# Minibinder design against Serratia proteamaculans RecX

The target is regulatory protein RecX from Serratia proteamaculans.

Target sequence: MNDLLSRAMRLLSQRDHSEAELRRKLAAQPFMAKARFGTKTPSSSAPLPEEPVDPAVIEQVIAYCYQHNWLDDQRFARSYIGSRSRKGYGAQRIRSELMQKGVDKELTQAALADCEIDWCEQAKQVAQRKFGDQLPTDWKEKAKVQRYLLYRGFFQEEIQSIYRDFAQ

Starting binder: MDEIDELLEEAKEEAKTGNFDQALDTLDDYGRDLFVMLYGDPESEAHKYPEVAAEYRKDLERIIELAKKVLEEYYKKQ

Here is the predicted structure of the unmutated complex.
């Protein structure tokens, strides 16, 4: 209990987590314990069996985190969207990342719909930061801009909106 | 500097200071994001654009290589 709670508190002190992320990390064996599988002989003479983390203890820790408002998937999603957009990522990639983090599909859709981010304007600003305020007009360089924005997770229509602005 | 470069530098510093679990958690978090973009999300743009998928795969390979170096550093400090 205390060791698992201490691990949860350390993880949450570094950044917010979704419930699913925290569950996964609490169930996972720490790297240091896994490293002894390479038959490295520790200085300890007594066998210390590796015991699986008790699911009931994980549930107690999760309940404690909710009681203290340290877990809230809606808060996590809102904060994640804000943080990732400021790092220059688009909504398609952010949605995929929230899916990986186990945030409910409907909650993810609501958070993205509520976030008041202009993704077309974000795509433009992200492109300008990478390529300069006057974006390139030749075909070869425009293809680099498009590939970069696709990598960043912008939708094709958002990227096309940048090209319409420059055609004017 | 791209975020992958920043994350790789963060993981390197964590390993140098002996924070190996932290370094591996950092790499695992980002690796899971790339994996879902490549294989888990049917709506990912990587499915439509082979060059984007290639960039995600290259980033995943970089993460795997750094994870190997983190493990090597751990064994040097035993």
């Amino acid at each position: 209990m205390n060791d698992l709670l201490s691990r949860a508190m350390r993880l949450l002190s570094q950044r917010d987590h979704s419930e699913a992320e925290l569950r996964r990390k609490l169930a996972a064996q720490p790297f240091m314990a896994k490293a002894r599988f390479g038959t490295k002989t520790p200085s300890s003479s007594a066998p210390l069996p590796e015991e699986p983390v008790d699911p009931a203890v994980i549930e107690q820790v999760i309940a404690y985190c909710y009681q203290h408002n340290w877990l809230d998937d809606q808060r996590f999603a809102r904060s994640y969207i804000g943080s990732r957009s400021r790092k220059g990522y688009g909504a398609q990639r952010i949605r995929s990342e929230l899916m990986q983090k186990g945030v409910d599909k409907e909650l993810t859709q609501a958070a993205l719909a509520d976030c008041e981010i202009d993704w077309c304007e974000q795509a433009k600003q992200v492109a300008q930061r990478k390529f300069g305020d006057q974006l390139p007009t030749d075909w070869k360089e425009k293809a680099k801009v498009q590939r970069y924005l696709l990598y960043r997770g912008f939708f094709q229509e958002e990227i096309q909106s940048i090209y319409r602005d420059f055609a004017q | 500097m791209d975020e992958i470069d920043e994350l790789l530098e963060e993981a390197k510093e964590e390993a140098k200071t002996g924070n190996f679990d932290q370094a591996l958690d950092t790499l695992d978090d980002y690796g899971r994001d790339l994996f879902v973009m490549l294989y888990g999300d049917p709506e990912s743009e990587a499915h439509k654009y082979p060059e984007v998928a290639a960039e995600y795969r290259k980033d995943l390979e970089r993460i795997i290589e750094l994870a190997k170096k983190v493990l090597e550093e751990y064994y040097k400090k035993q």

All structures and binding effects here are computed rather than measured, and may be mistaken.

## 1. D21I and R32E

Together, these helix 2 swaps leave predicted binding about level, so the starting design remains the reference. E32 replaces a like-charge encounter with a salt bridge to target R24. I21, however, gives up packing against target F31 and a hydrogen bond to the target's M32 backbone. Gain and loss may cancel.

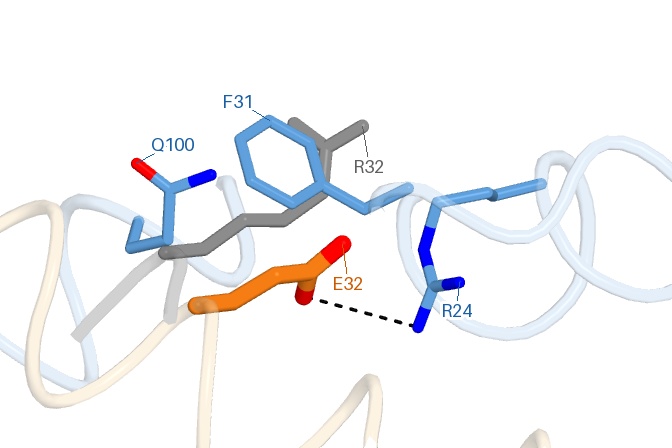
R32E with target R24, F31 and Q100, showing the old side chain in gray, the new in orange and target residues in blue. The close-ups each come from a single predicted structure, whose polar contacts are dashed; the description keeps to bonds found in a majority of the models.

## 2. D28Q

D28Q, in helix 2, is predicted to impair binding and is dropped. The aspartate forms a salt bridge with target R24, which the neutral glutamine only grazes. Binder D29 also loses its bridges to target R15 and R24. Although new bridges appear elsewhere, this basic patch seems to favor a negative charge.

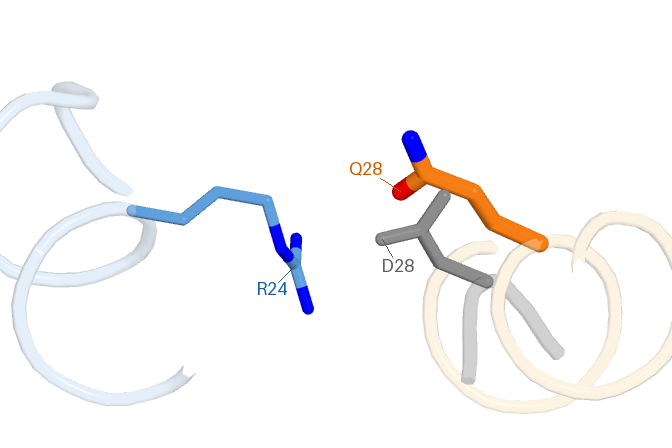
D28Q beside target R24.

## 3. D5E and E43N

The candidate with D5E in helix 1 and E43N in a loop comes out far behind in the prediction and is discarded. In the reference, D5 has no consistent partner, while E43 forms a salt bridge with target R95. Losing that bridge may contribute, but the candidate cannot be placed reliably, so the cause is unresolved.

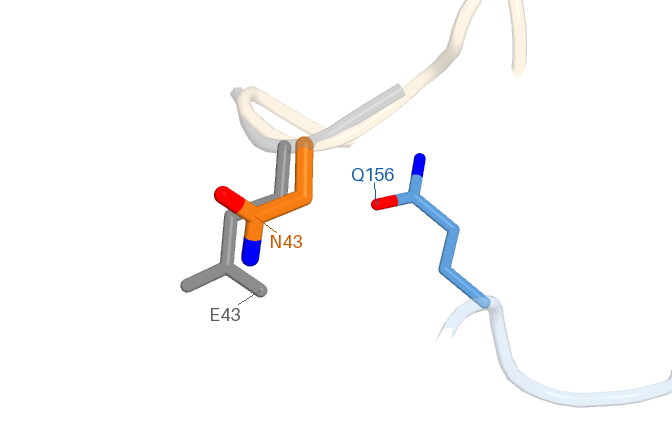
E43N with target Q156, the old binder overlaid on the new pose.

## 4. D2Y and D33Y

Predicted affinity decreases sharply with D2Y, near the N-terminus, and D33Y, in helix 2; neither is kept. D2 lies loosely near target K130, Y148 and R152, and D33 pairs with target K101. Bulky neutral rings may suit these surroundings poorly, though the new pose is too uncertain to blame either one.

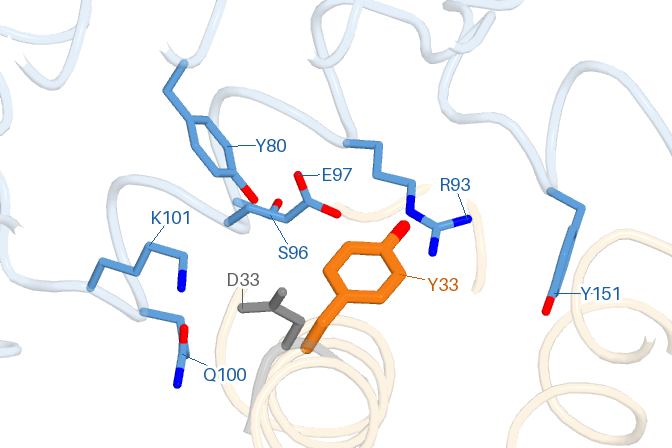
D33Y among target residues including E97, Q100 and K101.

## 5. V36Y

V36Y, in helix 2, is probably inferior by the score, and the reference stands. Valine rests against target S96 and Q100, whereas tyrosine only brushes Q100. Farther away, binder E3 loses its links to target R84 and Y89. The hydroxyl-bearing ring may have trouble settling here.

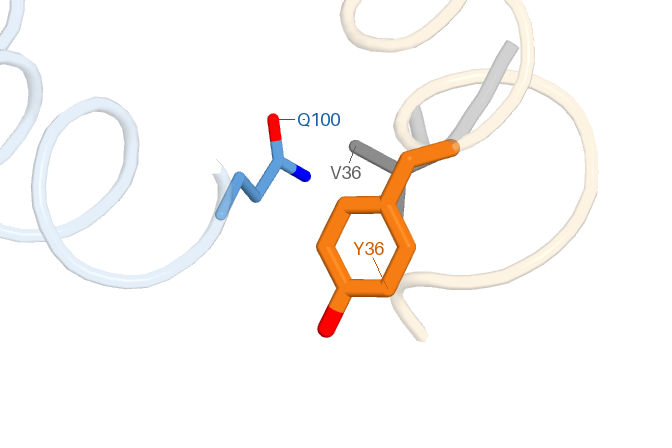
V36Y with target Q100, the old binder overlaid on the new pose.

## 6. V36F and E65S

Combining V36F in helix 2 with E65S in helix 3 is predicted to improve binding, and this candidate becomes the reference. F36 keeps valine's contacts with target S96 and Q100 and also reaches target M99, a good nonpolar partner for a phenyl ring. Position 65 has no lasting target contact before or after. The added packing is a plausible explanation, but neither swap is tested alone.

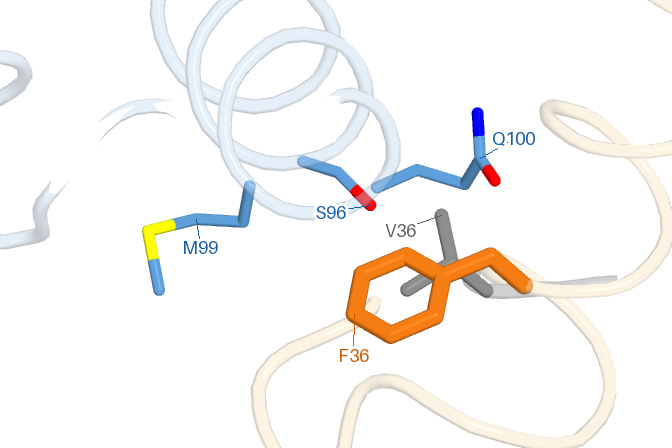
V36F with target S96, M99 and Q100.

## 7. M37L and E45Q

M37L in helix 2 and E45Q in the following loop come out ahead in the prediction, and both are carried forward. Leucine lies against target R93 and S96, as methionine does. Where E45 only skims the target, Q45 packs against target Q92 and hydrogen-bonds to the target's F154 backbone. An amide can donate a hydrogen bond where a carboxylate cannot, which may contribute to the pair's gain.

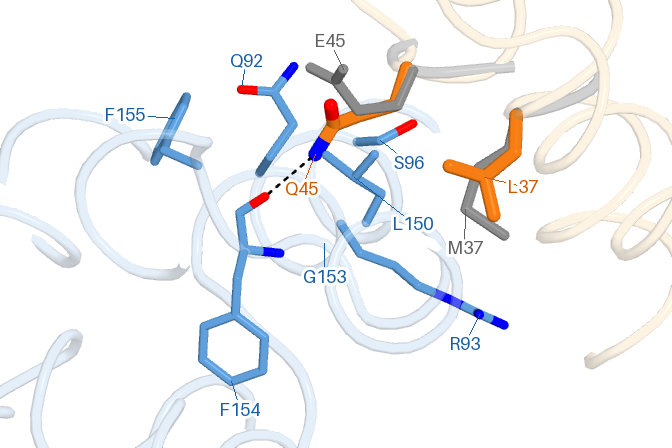
E45Q and M37L with target residues including Q92, R93, S96 and F154.

## 8. Y74W

Predicted affinity hardly moves with Y74W in helix 3, so tyrosine stays. The larger ring leaves target M32 for target A35 and R36, hydrogen-bonding to the A35 backbone. This looks like an exchange of comparable contacts.

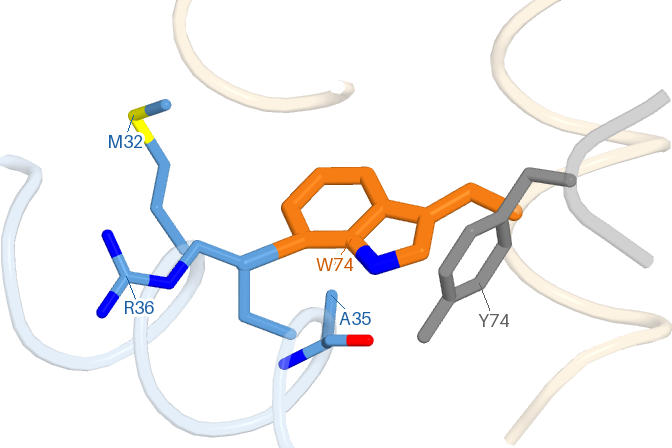
Y74W with target M32, A35 and R36.

## 9. L24I and D41L

L24I in helix 2 and D41L in the loop are together expected to hurt, and are set aside. I24 still meets target F31 but loses target M32. L41 trades a hydrogen bond to target S96 for packing against target S96 and M99. Either the reshaped side chain at 24 or the missing polar bond could be responsible.

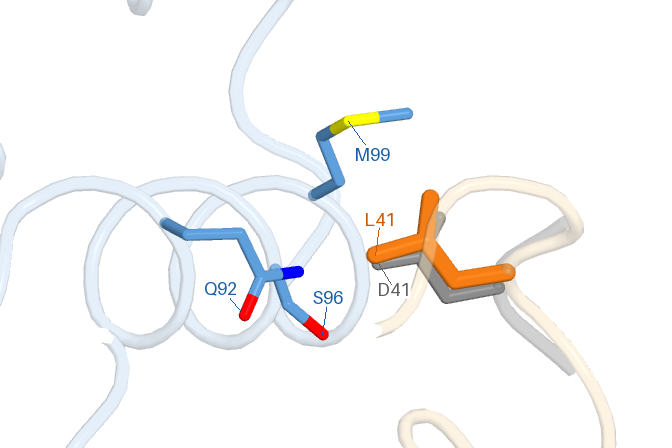
D41L with target Q92, S96 and M99.

## 10. I4V and H47N

With I4V in helix 1 and H47N in the loop, the candidate roughly ties the reference in the prediction and is not adopted. Neither original residue engages the target consistently. V4 makes only glancing contact with target Y151 and N47 finds no regular partner, which fits the small effect.

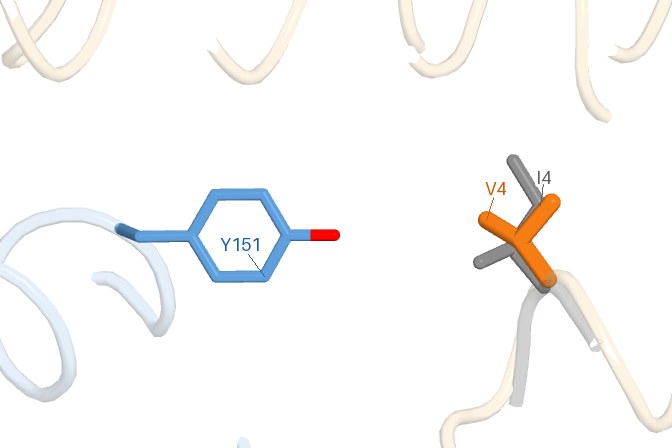
I4V near target Y151.

## 11. R32D and F36H

The helix 2 pair R32D and F36H is inferior by the score and is not retained. D32 leaves target R24 without forming the bridge that the longer glutamate makes in candidate 1, and binder D28 and D29 lose their own bridges to that arginine. The smaller, more polar H36 no longer reaches target M99. Both losses may matter.

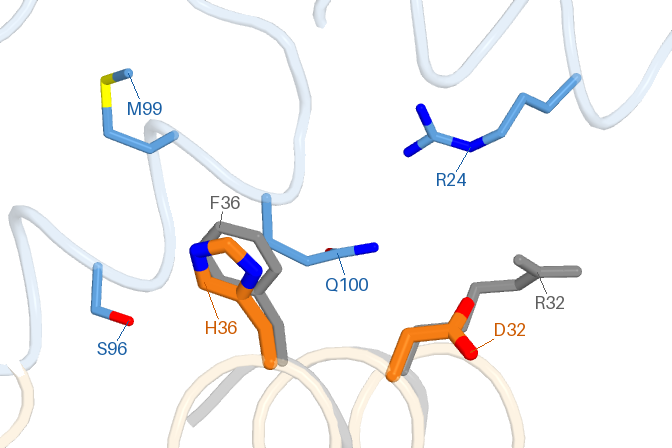
F36H and R32D with target R24, S96, M99 and Q100.

## 12. T26S

Predicted affinity increases slightly with T26S in helix 2, which joins the reference. The swap removes a methyl group, but neither threonine nor serine holds a stable contact with the target, so the contacts do not explain the gain.

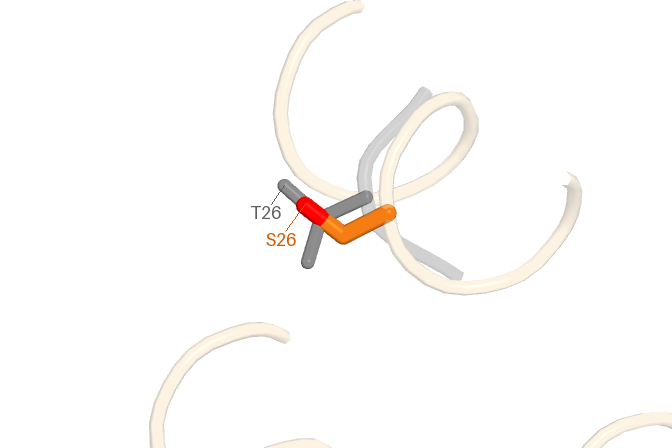
T26S, with no target residue close enough to draw.

## 13. D33V and Y56E

D33V in helix 2 and Y56E in helix 3 make little difference to predicted binding, and the reference is unchanged. V33 gives up a salt bridge to target K101 and a hydrogen bond to target Q100, but removes a negative charge beside target E97. E56 still lies against target Y151, without tyrosine's hydrogen bond to its backbone. Reduced repulsion may offset the lost bonds.

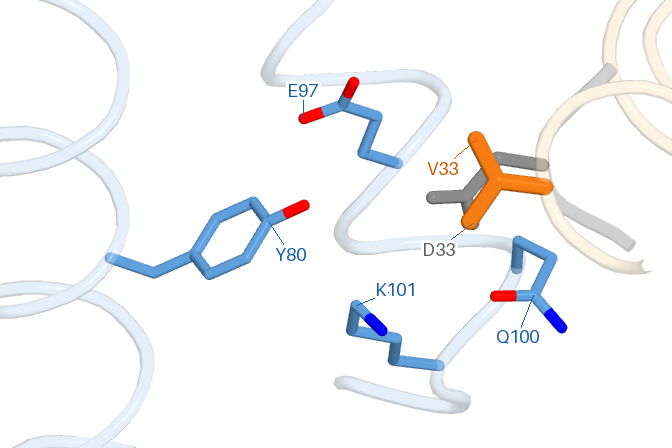
D33V with target Y80, E97, Q100 and K101.

## 14. E43N and Y49D

The loop swaps E43N and Y49D come out slightly behind in the prediction and are left out. N43 keeps a backbone hydrogen bond with target Q92 but loses the packing and salt bridge with target R95, a plausible cost. D49 contacts target L150, as tyrosine does. The mild decline suggests that E43N alone may not explain candidate 3, although the reference has since changed.

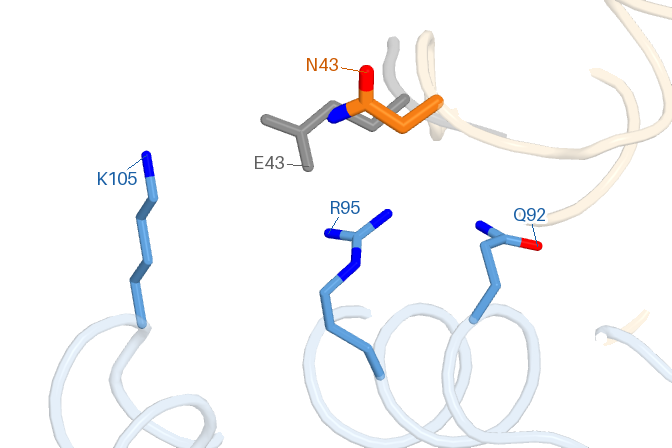
E43N with target Q92, R95 and K105.

## 15. D33N and F36K

D33N and F36K, both in helix 2, are predicted to impair binding severely and are rejected. They remove the charge that pairs with target K101 and the ring that covers target S96, M99 and Q100. A more positive helix may be unwelcome near the target's basic residues, but no dependable pose emerges to support this.

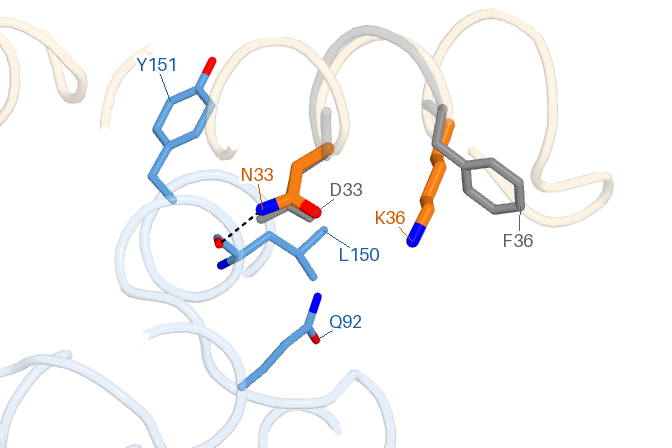
D33N and F36K with target Q92, L150 and Y151, the old binder overlaid on the new pose.

## 16. E43W and S44Y

E43W and S44Y, neighbors in the loop, are expected to hurt slightly, so the reference holds. W43 abandons target R95 for target M99. Unlike the loosely engaged serine, Y44 packs against target Q92, R93 and G153 and bonds to the target's L150 backbone. Meanwhile binder Q45 loses target Q92 and F154, suggesting that the new contacts displace useful ones.

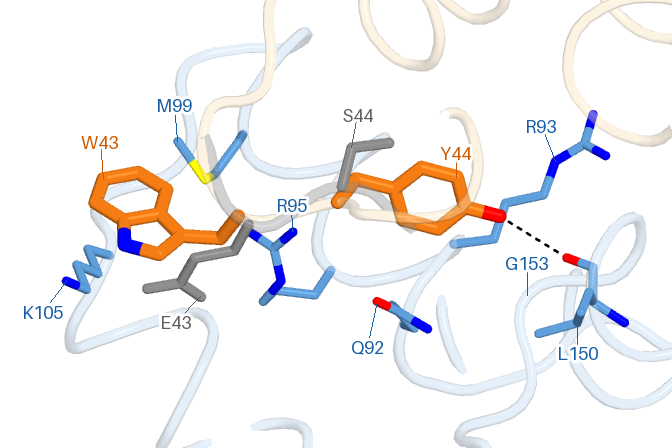
S44Y and E43W with target residues including Q92, R95, M99 and L150.

## Final design and what the predictions favor

The best design is candidate 12, carrying T26S, V36F, M37L, E45Q and E65S. It comes out far ahead of the start in the prediction, with a confidently modelled interface.

Final binder: MDEIDELLEEAKEEAKTGNFDQALDSLDDYGRDLFFLLYGDPESQAHKYPEVAAEYRKDLERIISLAKKVLEEYYKKQ

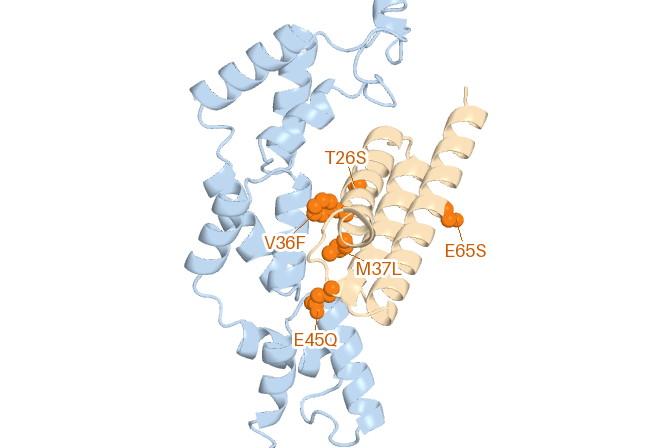
The final complex, with the target in pale blue, the binder in pale orange and side chains that differ from the start as orange spheres.

The predictions favor acidic binder residues facing the target's basic ones: E3 at R84 and K87, D28 and D29 around R24, and D41 and E43 at R95. The evidence is clearest for D28, the only one of these swapped alone. Every candidate replacing D41 or E43 also falls behind, though always with a second swap.

Against the target stretch from R93 to Q100, the favored binder offers nonpolar side chains, phenylalanine at 36 and leucine at 37. A neutral amide at 45 reaches the target's F154 backbone. Binder Y49, V52 and Y56 cover target L150 and Y151, while binder F20, L71 and Y74 cover target F31 and M32.

The predictions argue against neutralizing binder D28, putting polar or charged groups at 36 (probably even tyrosine), and replacing the loop acids at 41 and 43 with large hydrophobic residues. New contacts are not expected to help when they cost equally useful existing ones.